# Side-chain variation in a minibinder against a DUF4157 domain-containing protein

The target was a DUF4157 domain-containing protein.

Target sequence: MQRPLTPSEIAALPEGLVAAVPVEAVRLIGRAHPLSWLSQTVGRGPLIVVRGRRIFWPDLPTDLSARPEVLALLAHELTHVWQYANGLTVWRYLWRERGCYRYRLTAGKAFTDYGYEQQAAMVEDWVRGLNGLPPRWGHPAEVQPLTDSLPFS

Starting binder sequence: NEDFEVDVTFLKPDDGDPEGFHTFRIILMLLAVFLDPNTSQADKRRAARFLRKYSRKYLRLQRALGSGAGEFFYNFVSRAIEDWERRQ

Predicted structure:
Amino acid sequence: MQRPLTPSEIAALPEGLVAAVPVEAVRLIGRAHPLSWLSQTVGRGPLIVVRGRRIFWPDLPTDLSARPEVLALLAHELTHVWQYANGLTVWRYLWRERGCYRYRLTAGKAFTDYGYEQQAAMVEDWVRGLNGLPPRWGHPAEVQPLTDSLPFS
Amino acid sequence: NEDFEVDVTFLKPDDGDPEGFHTFRIILMLLAVFLDPNTSQADKRRAARFLRKYSRKYLRLQRALGSGAGEFFYNFVSRAIEDWERRQ
């Protein structure tokens, strides 16, 4: 079962993110990727898996905009889509990425100089803040400065 | 050939084993590339080399924690690569 983003999902996302991501090409796949079974075997639970513009979302809701924390998670995954569209490869990921999600904003540091997982975490926290939720990964004091740090704002 | 990233869960990262968690995510990403029928044979070969490296690392990390998860993935990866090599 696969579907495009719904009009509600697109309308709920920040305009700058929608403009930057090839949202019309994104496909949500409402079944677990086979890797989710391997993850469950070792007790880590099901996974969201991104393959280019395809997002495998276990137990995919009809509309991801219904809950703000889920909408923010969609924005997190769309940031990975954007990264792939802008030159990310698994080989660059292996060379550069250290698996850090938590971030502290550094004056003068470009968004793309943060780690790939930090970038997605920053977008997630931005969308959380726009919807009145506390940040998941960053410090609460950094919610306002996030707007100035993202290429999507 | 699509490049690939795996976002591991909706759950919080495992703060008790951050190096193992990251290594685990890398193994899953490489398996997604390796097992995809559309991945070129050259990319499968490259993925297999990294899968051997990271599955050995994960085995070492999990043994240090007394966990059998490392043996499971090491054996899974090894068998998948050997089966693919036989078909070459």

All structures and outcomes described here are a structural model's predictions, plausible but untested by experiment.

(1) The first step put aspartate in place of the binder's Glu2, a loop residue that formed a salt bridge with target Arg54 and a backbone hydrogen bond to target Arg51. The mutation was predicted to be harmless, but brought no gain and was not kept. The hydrogen bond survived, while the salt bridge disappeared, as did another between binder Asp14 and target Arg44. Neither bridge seemed essential.

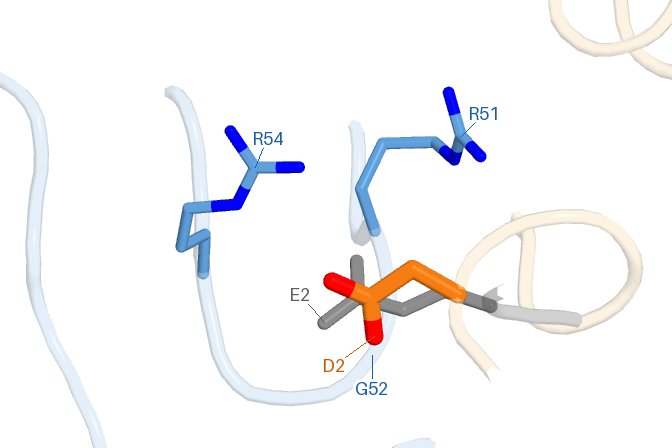
Aspartate (orange) in place of the binder's Glu2 (gray), with target Arg51, Gly52 and Arg54 (blue). In every panel, a dashed line is a polar contact in that particular model; the text counts only contacts that most of the models share.

(2) Tryptophan was tried in place of Leu31, which lay in the binder's first helix against target Leu35. Predicted binding was essentially unchanged, and leucine stayed. Tryptophan met the same partner, and contacts gained and lost elsewhere may have offset one another.

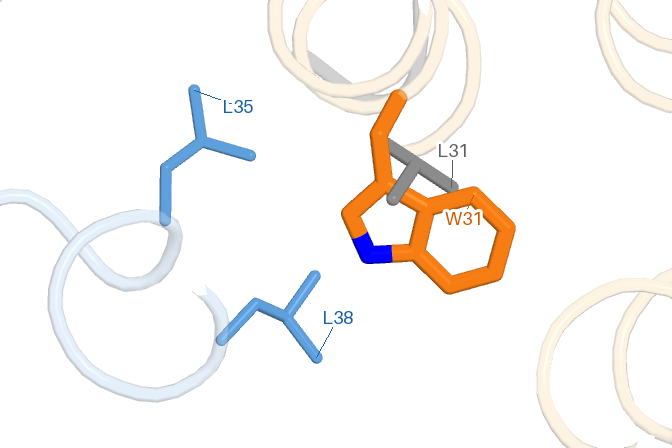
Tryptophan in place of binder Leu31, with target Leu35 and Leu38.

(3) In the binder's third helix, valine was put in place of Phe73, which rested on target Leu38 and Val42. This variant was expected to be a stronger binder and became the running best. Valine only grazed Val42, but binder Phe24 now reached target Leu38, binder Tyr58 hydrogen-bonded to target Arg44, and the backbones of binder Leu11 and target Pro46 formed a hydrogen bond. Removing the bulky ring probably let the surrounding surfaces settle together.

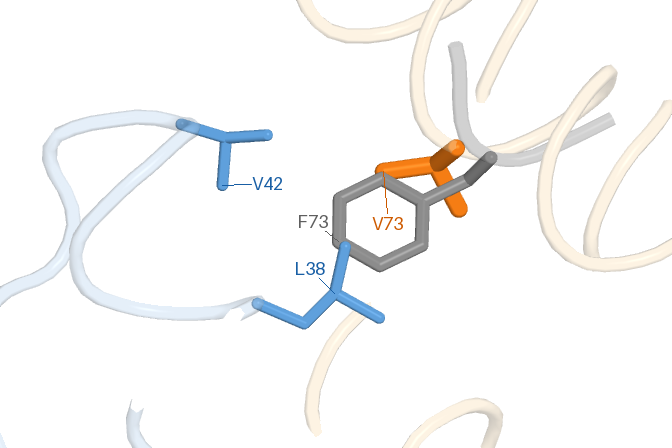
Valine in place of binder Phe73, with target Leu38 and Val42.

(4) One turn further along that helix, isoleucine went in place of Phe76, whose ring lay against target Trp37 and Leu38. The mutation was predicted to be neutral and was set aside. Isoleucine made only slight contact with either residue, suggesting that close packing here was dispensable.

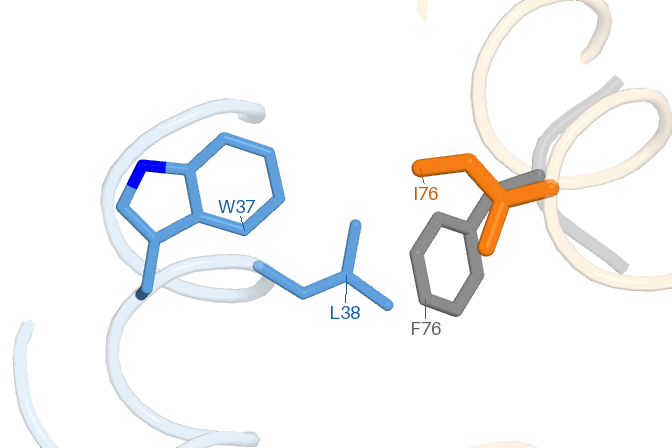
Isoleucine in place of binder Phe76, with target Trp37 and Leu38.

(5) Serine was introduced in place of Ala47, a residue of the binder's second helix that just brushed target Trp91. No change in binding was expected, so the running best stood. Serine's contact was equally marginal, which probably left its hydroxyl little to contribute.

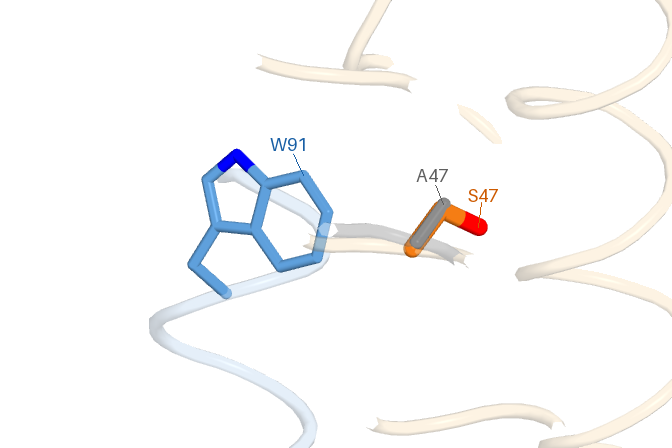
Serine in place of binder Ala47, with target Trp91.

(6) This step put tryptophan in place of Phe24, which projected from the binder's first helix among target Leu38, Ser39, Val42 and Arg44. The result was expected to be a weaker binder and was discarded. Tryptophan retained these partners and added a hydrogen bond to Ser39, but binder Phe72 and Phe76 both lost their packing against target Trp37. The larger ring may have crowded the site and displaced the third helix.

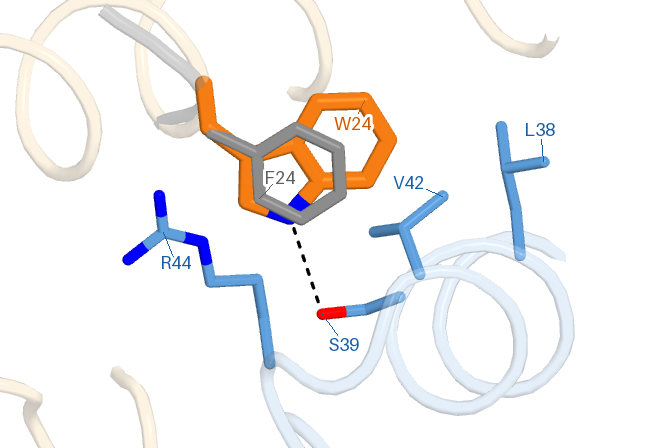
Tryptophan in place of binder Phe24, with target Leu38, Ser39, Val42 and Arg44.

(7) Valine was tested in place of Tyr54, which lightly touched target Leu94 from the binder's second helix. Predicted to be harmless but no help, it was not adopted. Valine had no lasting contact with the target. New packing elsewhere, including binder Leu30 against target Leu94, apparently added little overall.

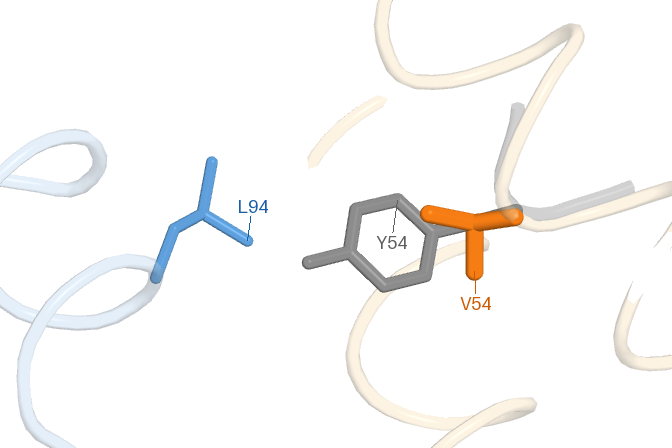
Valine in place of binder Tyr54, with target Leu94.

(8) In the binder's N-terminal loop, leucine went in place of Phe4, which lay against target Thr89, Val90 and Trp91 and shared a backbone hydrogen bond with Val90. The mutation was predicted to be helpful and joined Val73 in the running best. Leucine kept the hydrogen bond and the packing with Val90 and Trp91. Elsewhere, binder Leu11 reached target Pro58, binder His22 met target Tyr93, and binder Leu30 shifted from target Trp91 to Leu94, although binder Leu28 left target Leu35. The smaller hydrophobic side chain may have allowed a better overall fit.

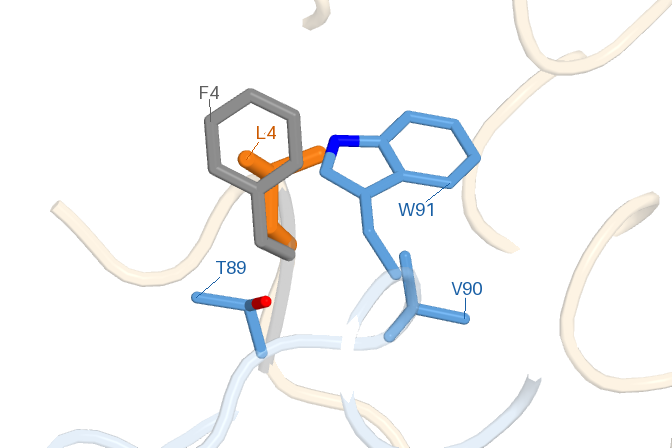
Leucine in place of binder Phe4, with target Thr89, Val90 and Trp91.

(9) Tyrosine was put in place of Phe50, which leaned on target Trp91 and Leu94 from the binder's second helix. The variant was expected to bind about as well as the running best and was not retained. Both contacts persisted, consistent with the shared ring doing the work.

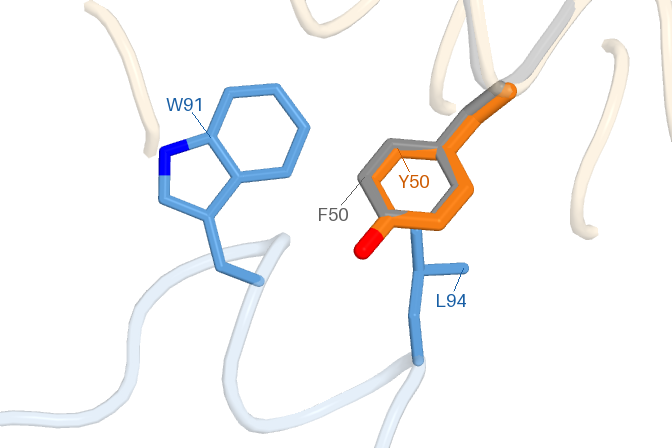
Tyrosine in place of binder Phe50, with target Trp91 and Leu94.

(10) In the binder's strand, asparagine was tried in place of Asp7. The aspartate paired with the backbone of target Val50, packed against and hydrogen-bonded to target His80, and sat near the like charges of target Glu77 and Glu117. The predicted effect was negligible, and aspartate remained. Asparagine preserved the contacts, removed the charge and added a hydrogen bond to Glu117. These contacts did not explain the lack of benefit.

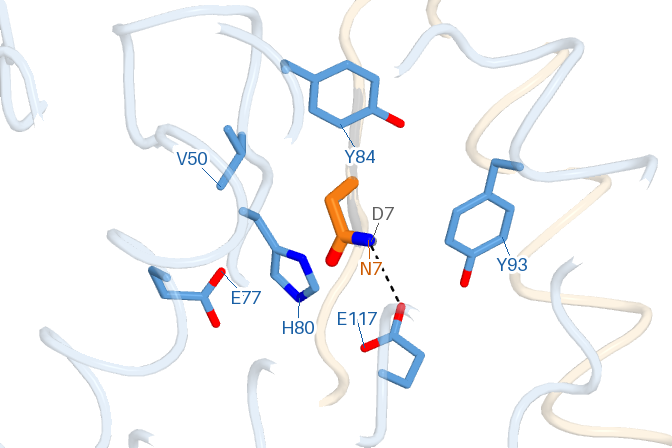
Asparagine in place of binder Asp7, with target residues including Val50, Glu77, His80 and Glu117.

(11) Aspartate went in place of Gln62, which made glancing contact with target Arg44 from the binder's second helix. This mutation was predicted to make no difference and was dropped. Despite its complementary charge, aspartate found no steady partner, perhaps because it was too short to reach the arginine.

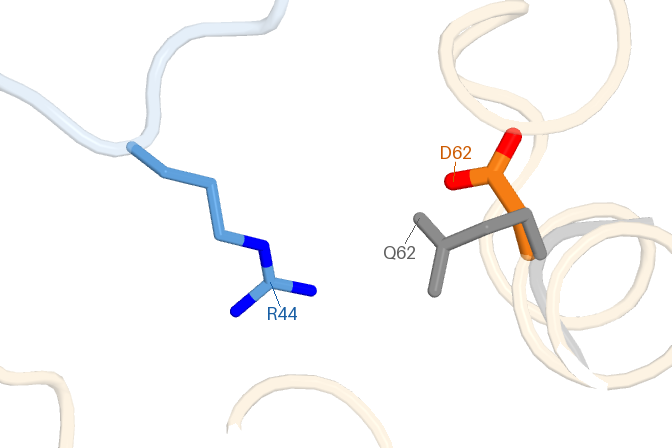
Aspartate in place of binder Gln62, with target Arg44.

(12) Glutamine was introduced in place of the binder's Glu5, a loop residue that packed against target Gly52 and Tyr84 and hydrogen-bonded through its backbone to target Arg51 and Gly52. Expected binding stayed level, and the running best was unchanged. Glutamine reproduced all these contacts, so the charge appeared unimportant.

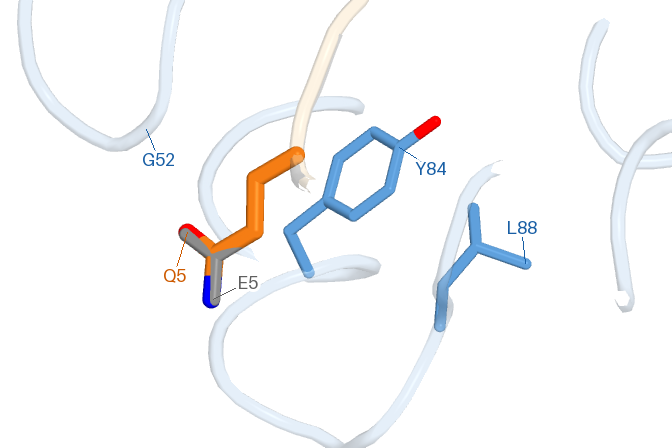
Glutamine in place of binder Glu5, with target Gly52, Tyr84 and Leu88.

(13) The next step put tryptophan in place of binder Phe50, the ring lying against target Trp91 and Leu94. It was predicted to be harmless, with no advantage to carry forward. Tryptophan kept both partners, as tyrosine had, suggesting that this patch accepted aromatic rings of different sizes.

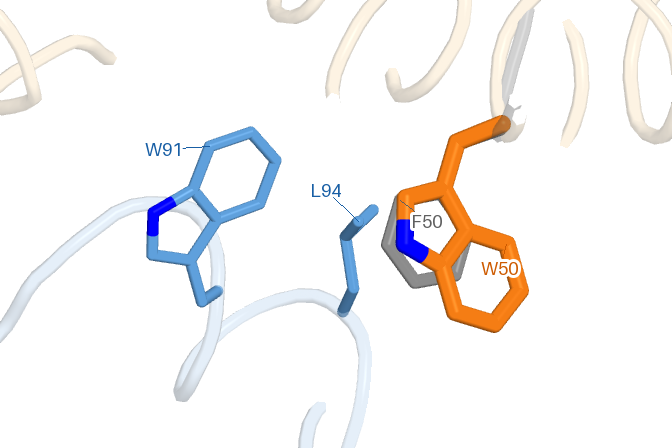
Tryptophan in place of binder Phe50, with target Trp91 and Leu94.

(14) In the binder's first helix, isoleucine was tested in place of His22, which contacted target Tyr93, Glu97, Arg98 and Gly99 and hydrogen-bonded to the Glu97 backbone. The variant was expected to be neither stronger nor weaker, and histidine was kept. Isoleucine packed only against Gly99. Binder Arg25 may have compensated, since it gained hydrogen bonds to target Tyr93 and the Gly99 backbone, and a salt bridge with target Glu117.

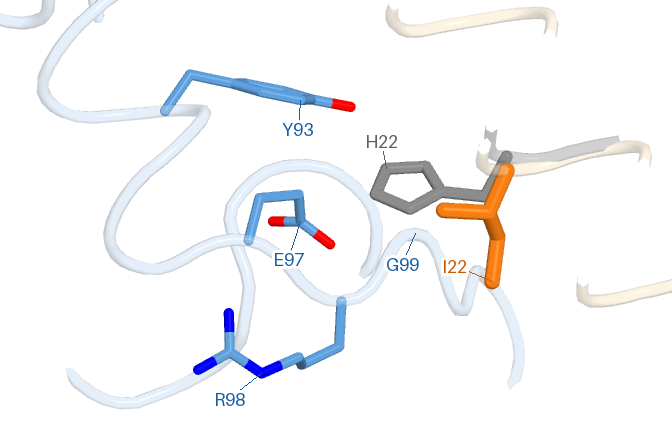
Isoleucine in place of binder His22, with target Tyr93, Glu97, Arg98 and Gly99.

(15) In the same helix, threonine went in place of Arg25, which lay against target Tyr101 and hydrogen-bonded to it. The mutation was predicted to be neutral and was left out. Threonine lost Tyr101 and merely skimmed target Tyr93, but a salt bridge between binder Asp14 and target Arg44 possibly made up the difference.

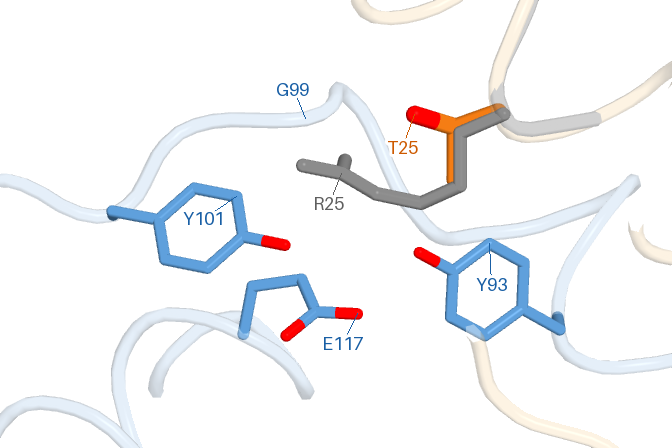
Threonine in place of binder Arg25, with target Tyr93, Gly99, Tyr101 and Glu117.

(16) Lysine was put in place of Phe10, which extended from the binder's strand onto target Arg44 and Leu47. This mutation was predicted to be severely harmful and was rejected. Lysine scarcely reached target Pro46 and Leu47, and although some contacts formed elsewhere, binder Glu2 lost its links to target Arg51 and Arg54. The likely cause was the loss of hydrophobic packing, compounded by a positive charge near Arg44.

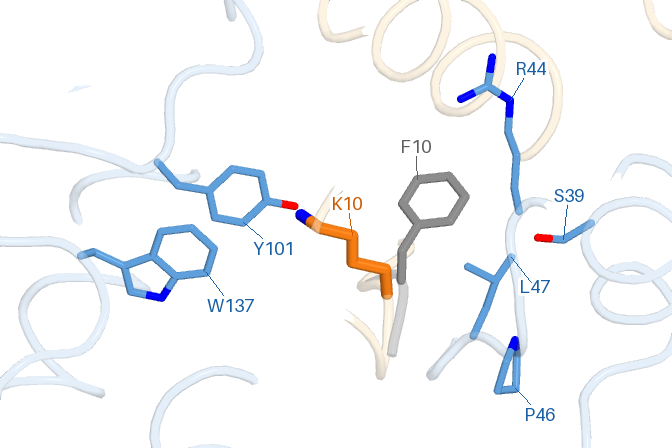
Lysine in place of binder Phe10, with target residues including Arg44, Pro46 and Leu47.

The best design overall carried leucine in place of Phe4 and valine in place of Phe73, and was expected to be a far stronger binder than the starting design.

Final binder sequence: NEDLEVDVTFLKPDDGDPEGFHTFRIILMLLAVFLDPNTSQADKRRAARFLRKYSRKYLRLQRALGSGAGEFVYNFVSRAIEDWERRQ

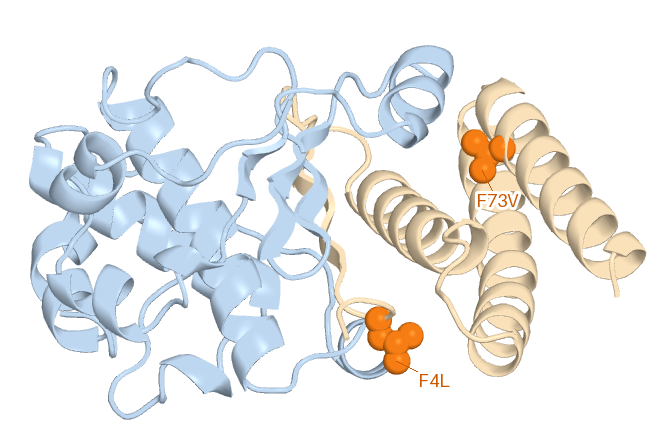
The whole final complex, with the target in pale blue, the binder in pale orange, and binder Leu4 and Val73 as orange spheres.

Taken together, the predictions favored a binder whose strand paired with the target's, through backbone hydrogen bonds from binder Asp7 and Thr9 to target Val50 and Ile48, and whose side chains covered two hydrophobic patches. Binder Phe24, Phe72 and Phe76 covered the patch formed by target Trp37, Leu38 and Val42, while binder Leu4, Ile26, Met29, Leu30 and Phe50 covered that around target Val90, Trp91 and Leu94.

Phenylalanine was preferred to the alternatives tried at binder positions 10 and 24, smaller aliphatic residues were preferred at positions 4 and 73, and all three aromatic residues served at position 50. The changes to avoid were lysine at position 10 and a larger ring at position 24. Altering the binder's polar and charged residues one at a time made little difference, even where hydrogen bonds were added. Predicted binding to this target depended more on hydrophobic side chains sized to fit their sites.